The target is a DUF6883 domain-containing protein from Rhodospirillales.

Target sequence: MTLRLPNARQAIIEDNKIVLYLLSDTHPTGRAKASFFKRFGFGAEEWERLCQALLDHAGTGLIVTKAETKFGMKYIVEGELSCPDGRKPVLHAVWFVASGDNKPRLVTAYPVRRG

Starting antibody Fv, with heavy (H:) and light (L:) chains each numbered sequentially: VH: QVQLVQSGAEVKKPGSSVKVSCKASGGSIRNLVVSWVRQAPGQGLEWMGWIRPSRGLTNYAQKFQGRVIITADESSNTAYMELNSLKSEDTAVYYCAKDSDYSGSGYGLYNVIDLLIWGQGTMVTVSS VL: DIVLTQTPLSLPVSLGDQASISCRSSQSVLNYLDNEALHWYLQKPGQSPKLLIYKVSNRYSGVPDRFSGSGSGTDFTLKISRVEAEDLGVYFCSQEDFFDKITFGAGTKLELK

Predicted structure:
Amino acid sequence: MTLRLPNARQAIIEDNKIVLYLLSDTHPTGRAKASFFKRFGFGAEEWERLCQALLDHAGTGLIVTKAETKFGMKYIVEGELSCPDGRKPVLHAVWFVASGDNKPRLVTAYPVRRG
Amino acid sequence: QVQLVQSGAEVKKPGSSVKVSCKASGGSIRNLVVSWVRQAPGQGLEWMGWIRPSRGLTNYAQKFQGRVIITADESSNTAYMELNSLKSEDTAVYYCAKDSDYSGSGYGLYNVIDLLIWGQGTMVTVSS
Amino acid sequence: DIVLTQTPLSLPVSLGDQASISCRSSQSVLNYLDNEALHWYLQKPGQSPKLLIYKVSNRYSGVPDRFSGSGSGTDFTLKISRVEAEDLGVYFCSQEDFFDKITFGAGTKLELK
């Protein structure tokens, strides 16, 4: 069994990560991600649905990459995202656990591309 | 506040090793992140790796993996970069540089500036 | 590894000109802490590099406001609104990736015509 995200039940998603980045049509690097999530049925008015879907993804997905970095651990979790339109695209979510802390914090999320 | 002072220039033969020192003053090296960056004459900057002494962590650029060893000695407040199996292409100025202090301020944002304070550089010449 | 491509490699100017330097990354430069870890340094002849702009657009302490940075994603720009003699030298962009590895652009030499 591949490792799962440690302490996923205590994972934290900052509201602004969703509202001002992942669902923002104007964020320079986030707008392509917002287009993806909105195409699958997420909306800014119900932004908490994406928050909950990402937390569920964190609890069920598998770590595909981890790195010990200068100030903590970074993880990429891969798994299906349950979307409002019923589709389940495969998503990477990036999590950070600061040194001396045990709670993962969401950094970003994006659909898996096959090369 | 923290200043980085490096050891003097060195002339080396191919196949030998060099160990450049980087002494910190104005603060303990233990809590720093210290990188090594080199610059061949007339060329650009090339990151070699970093060390975080308080965590016992190093990270090396792929190009130098297996040839570079970065260490720190807290008692002398000094970081070191050792480059083995020298070639003429390793002729360069070698810099140490430190990041800014870690700050966790601002809504989950991590506020560190890479390579903020640089040492003066150490010329290493590799010639037959 | 993320590759940073700087253009132009040489930028001849007259004093008082506006200058613009591009840095393009092979992939997004977010360091996975929701920061664009894209920085600009100036290296004057015989000196160590010095930080000018950190995280795309933030001027470091003491850097004149004629310097500005902009961009996002993969395309970044450093602008100098009116070049002064002390601005001459080589400009480097840098980034830090997911694994905290650092790469530099090849540099842009700002020099008098």

All structures and effects on binding here come from a model's predictions, and none has been measured.

The first mutant combines H:R55G with L:D100E, and predicted affinity decreases sharply. In the starting design, H:R55 in CDR-H2 forms a salt bridge with the target's E68. L:D100 in CDR-L3 rests against target residues T69 and K70, hydrogen bonds to the K70 backbone and pairs with K74. Glycine removes the arginine's charge, while glutamate keeps the acid but moves it one carbon farther out. The model cannot place this mutant reliably, so neither swap can be singled out, and both are dropped.

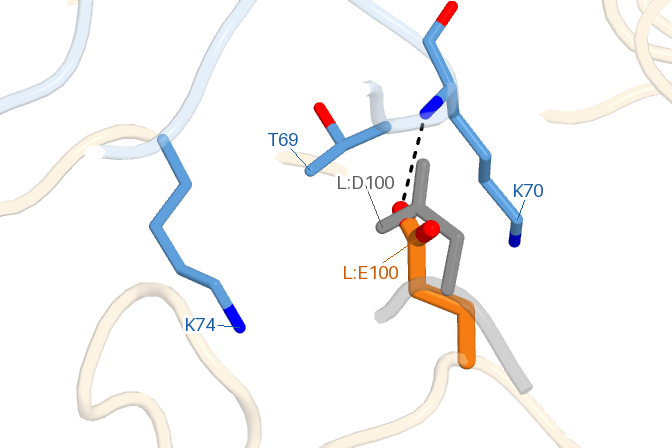
L:D100E beside target residues T69, K70 and K74, with the old side chain in gray, the new one in orange and the target's residues in blue. The close-ups each come from a single predicted structure, whose polar contacts are dashed; some don't hold up in repeat predictions, and the text doesn't count them.

With H:Y107N and L:N35D, computed binding goes up. H:107 in CDR-H3 only grazes the target's E14, as either tyrosine or asparagine. In CDR-L1, L:N35 has no lasting contact, whereas the aspartate hydrogen bonds to Y21 on a target helix. A carboxylate is a good acceptor for a tyrosine hydroxyl, so that bond may help, although the swaps are not tested separately. This becomes the running best.

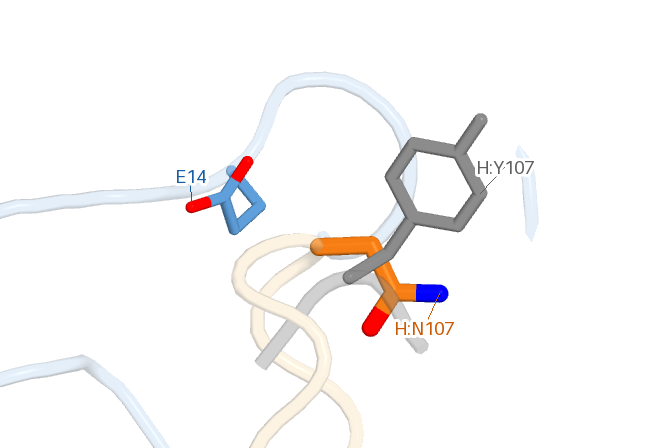
H:Y107N near the target's E14.

Pairing H:D99Q with L:E36T is strongly disfavored by the calculation. H:D99 in CDR-H3 is one of several binder acids that form salt bridges with the target's K70, while L:E36 in CDR-L1 just brushes the target's T29. No reliable binding arrangement emerges for the mutant. Neutralizing a partner of K70 is the likelier cause, but two negative charges disappear at once. The running best stands.

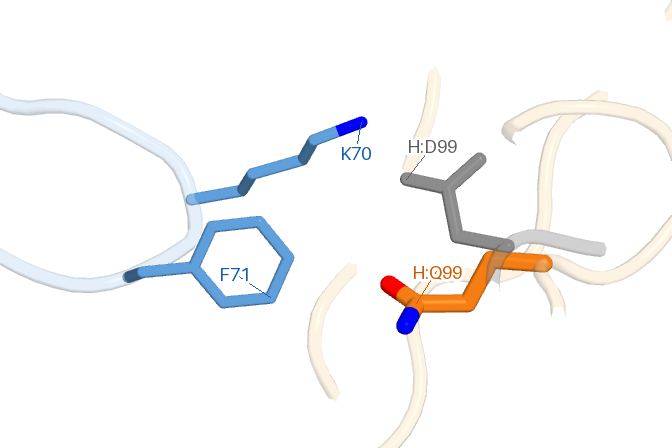
H:D99Q with target residues K70 and F71.

Predicted affinity increases with H:L109Y plus L:D35G. The leucine in CDR-H3 has no consistent partner, but the tyrosine lies against the target's F71 and F96, a natural setting for an aromatic ring. Glycine at L:35 gives up the hydrogen bond to the target's Y21, so that particular bond is evidently dispensable.

The binder also settles differently. L:N31 now touches and hydrogen bonds to Y21, L:F98 reaches the target's V94, and H:Y110 leaves F96. The gain could come from the new ring, a more flexible CDR-L1 or the repositioning as a whole. Both swaps enter the running best.

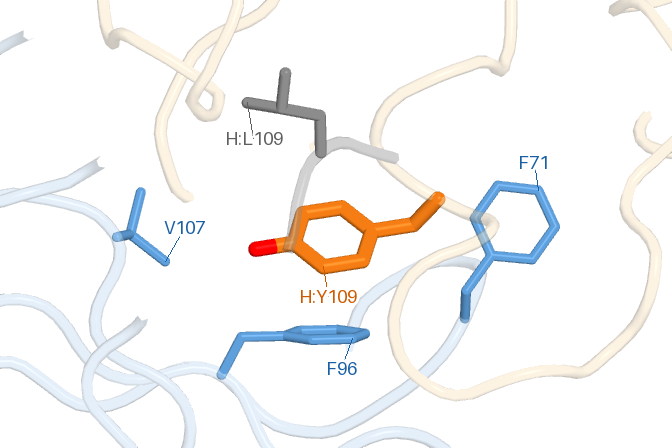
H:L109Y with target residues F71, F96 and V107, the old binder superimposed on the new pose.

H:W50Y together with H:D99W is expected to reduce affinity greatly. At H:50 in CDR-H2, tyrosine keeps the tryptophan's contact with the target's K70 and adds a hydrogen bond to its backbone. At H:99, tryptophan lies against the lysine but cannot replace the salt bridge. H:D114 loses its own bridge to K70, though L:D100 gains one, and H:Y109 comes off the target's F71. A bulky ring probably disrupts the acidic cluster around the lysine. Neither swap is kept.

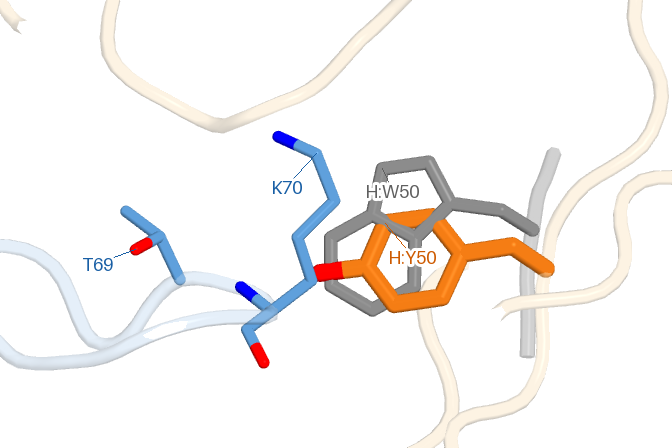
H:W50Y beside target residues T69 and K70.

For H:Y109L with L:N31Y, computed binding is about unchanged. Leucine at H:109 holds on to the target's F96 but not F71. In CDR-L1, tyrosine trades the asparagine's hydrogen bonds to target residues Y21 and T29 for one to H27, and sits against both Y21 and H27. Either both positions are tolerant or a gain offsets a loss. The running best keeps H:Y109 and L:N31.

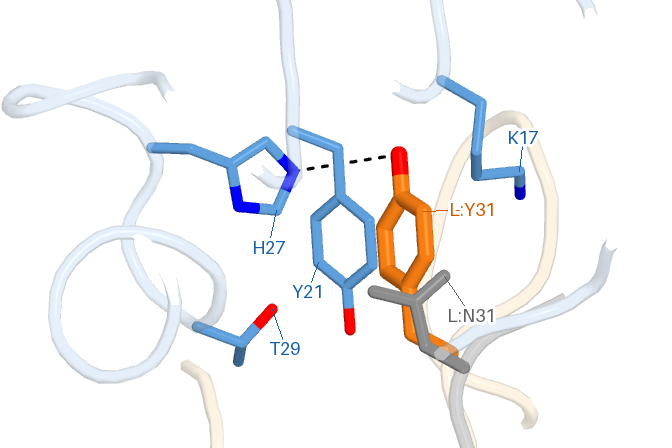
L:N31Y among target residues K17, Y21, H27 and T29.

The calculation is essentially indifferent to H:R55T plus H:G106S, which are not carried forward. Threonine loses the arginine's salt bridge to the target's E68 and its hydrogen bond to S99. In CDR-H3, serine turns a glancing approach into contact with the target's R105 and a hydrogen bond to the target's D101. Unless the serine is compensating, H:R55 matters little, which casts suspicion on L:D100E in the first mutant.

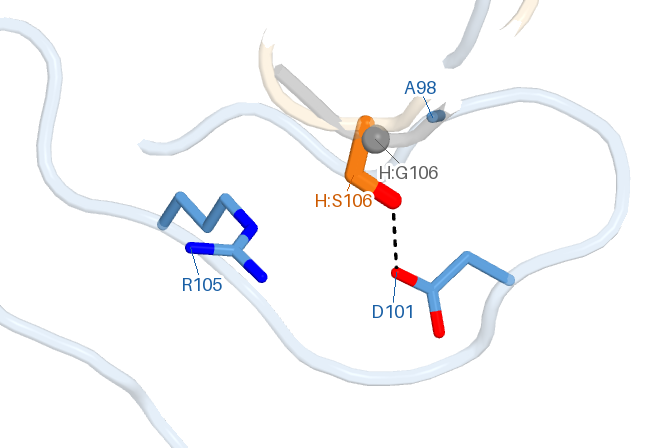
H:G106S near target residues A98, D101 and R105.

L:N31D, made on its own, is expected to enhance affinity. Aspartate is nearly the same shape as asparagine and keeps the hydrogen bonds to the target's Y21 and T29, while its charge adds a salt bridge to K33 on a target helix. It now leans on T29 instead of Y21, and nearby L:L33 gains contact with the target's L20 and Y21, although L:S72 leaves T29. Adding a complementary charge without losing the hydrogen bonds plausibly explains the gain. The swap joins the running best.

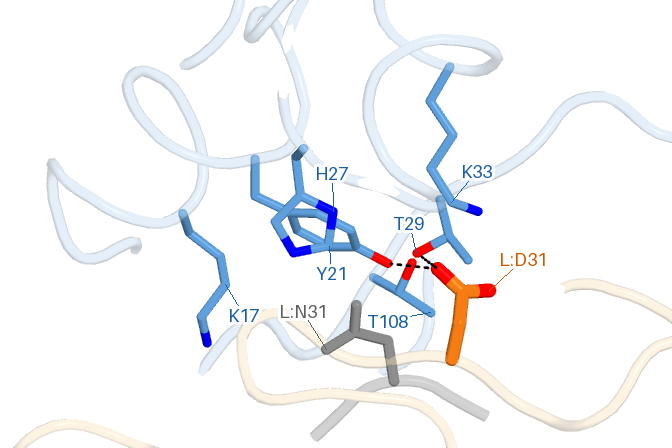
L:N31D with target residues K17, Y21, H27, T29, K33 and T108.

Computed binding goes down steeply with L:F98L. This CDR-L3 phenylalanine spreads across the target's strands, touching T65, A67, K74, Y75, I76 and V94, and its backbone hydrogen bonds to K74. Leucine preserves that bond and the contacts with K74, I76 and V94, but no longer reaches T65, A67 or Y75. Hydrophobicity alone seems insufficient here, with the broad, flat ring needed to cover the patch. The phenylalanine stays.

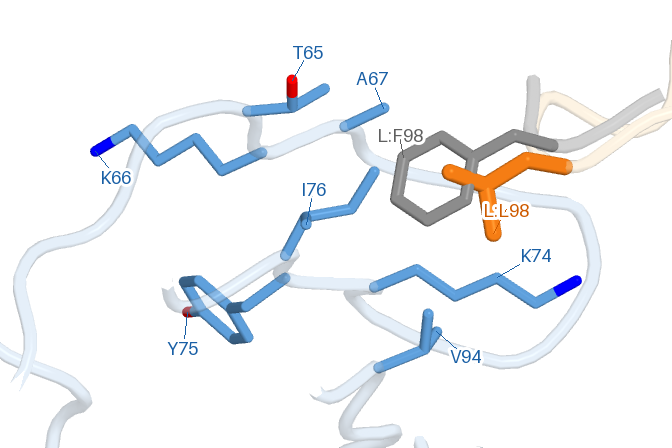
L:F98L against target residues T65, K66, A67, K74, Y75, I76 and V94.

The combination of L:E36N and L:E96Y is disfavored by the calculation. L:E96 in CDR-L3 is another salt-bridge partner of the target's K70, and tyrosine gives that up for a marginal contact with K74. Asparagine at L:36 largely withdraws from the target's T29. L:D31 also loses T29, and L:Y32 loses the target's V107. Both the lysine site and the CDR-L1 contacts are thinned, so either swap could be responsible, and both are set aside.

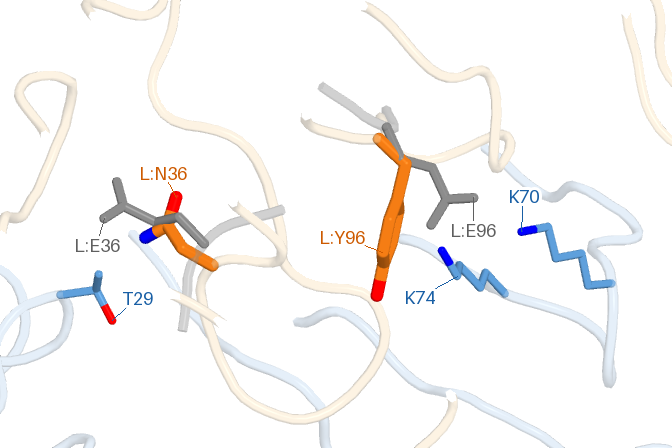
L:E96Y and L:E36N with target residues T29, K70 and K74.

L:D100I alone brings a large decrease in predicted affinity. Isoleucine still touches the target's T69, but its hydrocarbon side chain can neither hydrogen bond to the K70 backbone nor pair with K74. The binder moves, and L:D31 loses its bonds to the target's Y21 and K33. New contacts from L:F98 to target residues F96 and V107, and from H:N107 to the target's E14, do not make up for this. The aspartate appears to hold the wider interface in register, and it is retained.

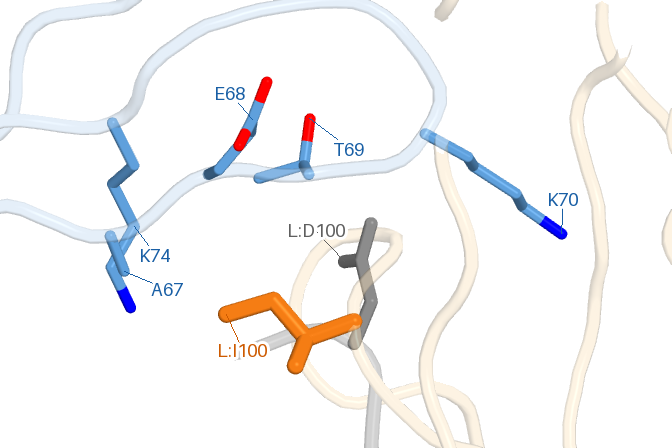
L:D100I with target residues A67, E68, T69, K70 and K74.

H:G106T is expected to leave affinity much as it is. The glycine only skims the target's E14 and R105, and threonine finds no stable partner. As the serine variant also suggests, this part of CDR-H3 seems to accept a small polar side chain without clear benefit. The running best is unchanged.

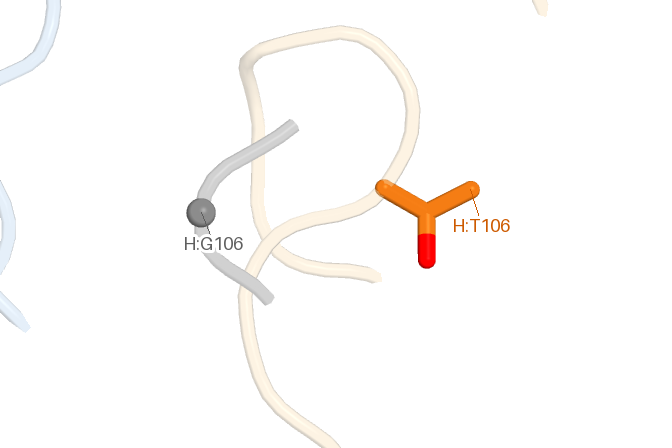
H:G106T, with the old binder superimposed on the new pose and no target residue close enough to draw.

With H:Y109F and H:Y110G, predicted affinity holds roughly level. In the current running best, H:Y109 no longer keeps a persistent contact, and H:Y110 is at the fringe of the target's K74. Phenylalanine at H:109 nestles against target residues K74, F96 and V107, while glycine at H:110 touches nothing consistently. The contacts do not explain why the added packing brings no gain. Both tyrosines remain.

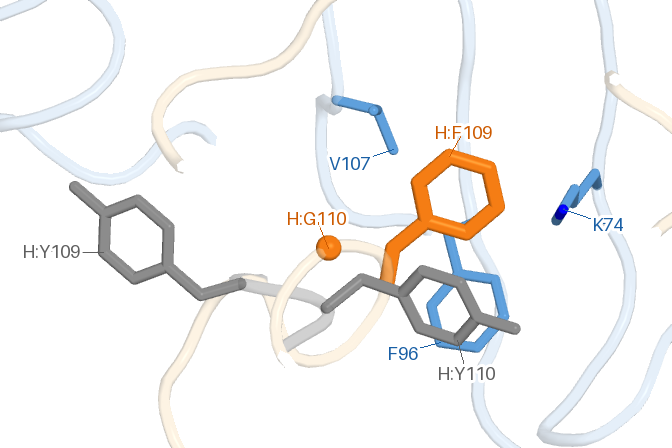
H:Y109F and H:Y110G with target residues K74, F96 and V107, the old binder superimposed on the new pose.

Restoring two starting residues with H:N107Y and L:D31N makes computed binding go down. The tyrosine gains a hydrogen bond to the target's R105. Asparagine at L:31 still hydrogen bonds to the target's Y21 and T29 but loses the salt bridge to K33, and L:L33 pulls away from target residues N16, L20 and Y21. This largely mirrors the isolated L:N31D result, making the lost charge the probable cause. The mutant is not adopted.

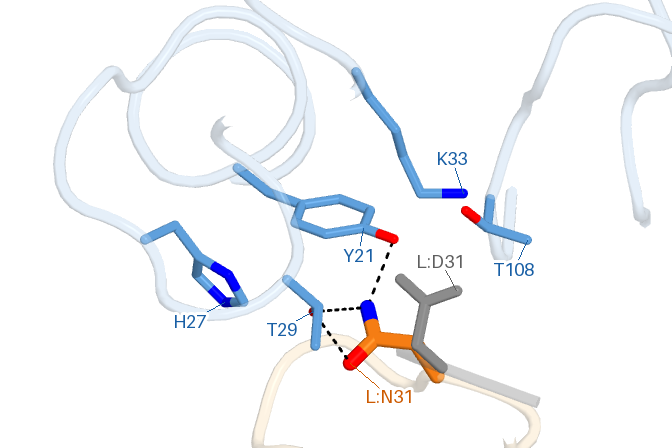
L:D31N with target residues Y21, H27, T29, K33 and T108.

H:L57V with H:N107Y is neither favored nor disfavored to any clear degree by the calculation. Valine in CDR-H2 touches the target's E68 as leucine does. The tyrosine this time lies against the target's E14 and bonds to it through the backbone. Its changing partners suggest a loosely held position, and its apparent harmlessness here supports blaming L:D31N in the previous mutant. The running best stays.

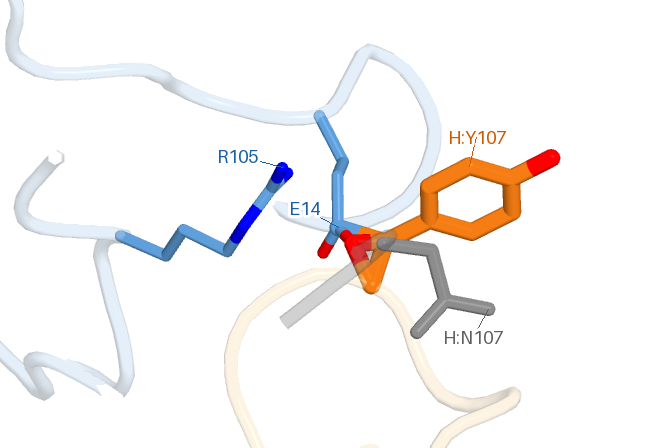
H:N107Y near target residues E14 and R105.

Combining L:S28E with L:D100T is expected to reduce affinity substantially. Unlike the serine, glutamate at L:28 in CDR-L1 engages the target, hydrogen bonding to Y21 and T29 and pairing with K33. However, the binder repositions and L:D31 loses Y21 and T29, so one acid mostly takes over from another. Threonine at L:100, like isoleucine, keeps only the contact with the target's T69. That resemblance points to the missing aspartate as the main cost, and neither swap is kept.

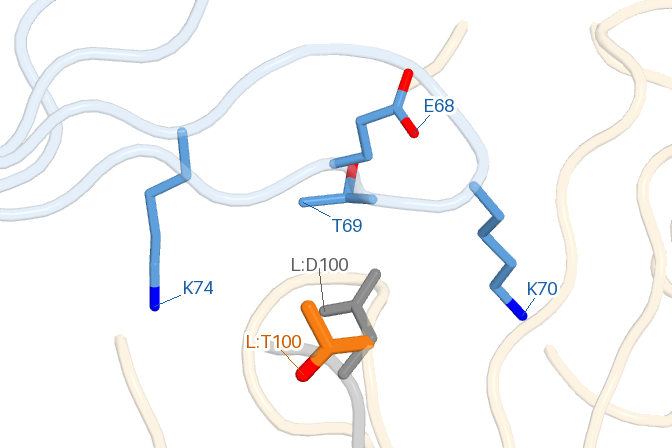
L:D100T with target residues E68, T69, K70 and K74.

The best design overall is the one reached with L:N31D. It differs from the start by H:Y107N, H:L109Y, L:N31D and L:N35G, its predicted affinity is much higher, and its interface is modelled with confidence.

Final sequence: VH: QVQLVQSGAEVKKPGSSVKVSCKASGGSIRNLVVSWVRQAPGQGLEWMGWIRPSRGLTNYAQKFQGRVIITADESSNTAYMELNSLKSEDTAVYYCAKDSDYSGSGNGYYNVIDLLIWGQGTMVTVSS VL: DIVLTQTPLSLPVSLGDQASISCRSSQSVLDYLDGEALHWYLQKPGQSPKLLIYKVSNRYSGVPDRFSGSGSGTDFTLKISRVEAEDLGVYFCSQEDFFDKITFGAGTKLELK

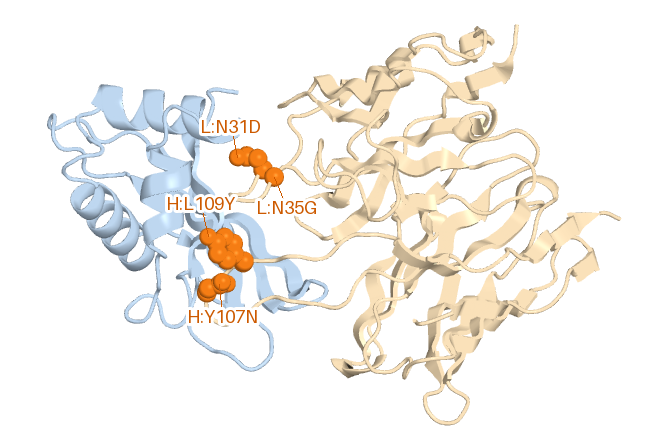
The whole final complex, with the target in pale blue, the binder in pale orange and the side chains that differ from the start as orange spheres.

The predictions favor a binder that surrounds the target's K70 with acids, here H:D99, H:D114 and L:E96. H:V33 and H:W50 flank that lysine, H:R52 bonds to its backbone, and H:V33, H:Y102 and H:V112 cover the neighboring F71. L:100 does best as aspartate, whose short acidic side chain links the K70 backbone with the target's K74. L:98 does better as phenylalanine than leucine on the strand surface around target residues T65, A67, I76 and V94. At the target's helices, the calculation prefers aspartate at L:31 to engage Y21, T29 and K33, with L:L33 lying against L20 and Y21.

H:55, H:57, H:106, H:107, H:109 and H:110 look more tolerant, though most of that evidence comes from paired swaps, and extra contacts there do not reliably raise computed binding. The changes to avoid, on these predictions, are replacing the acids around K70 with neutral or bulky residues, shrinking L:F98, and giving up the aspartate at L:100 or L:31.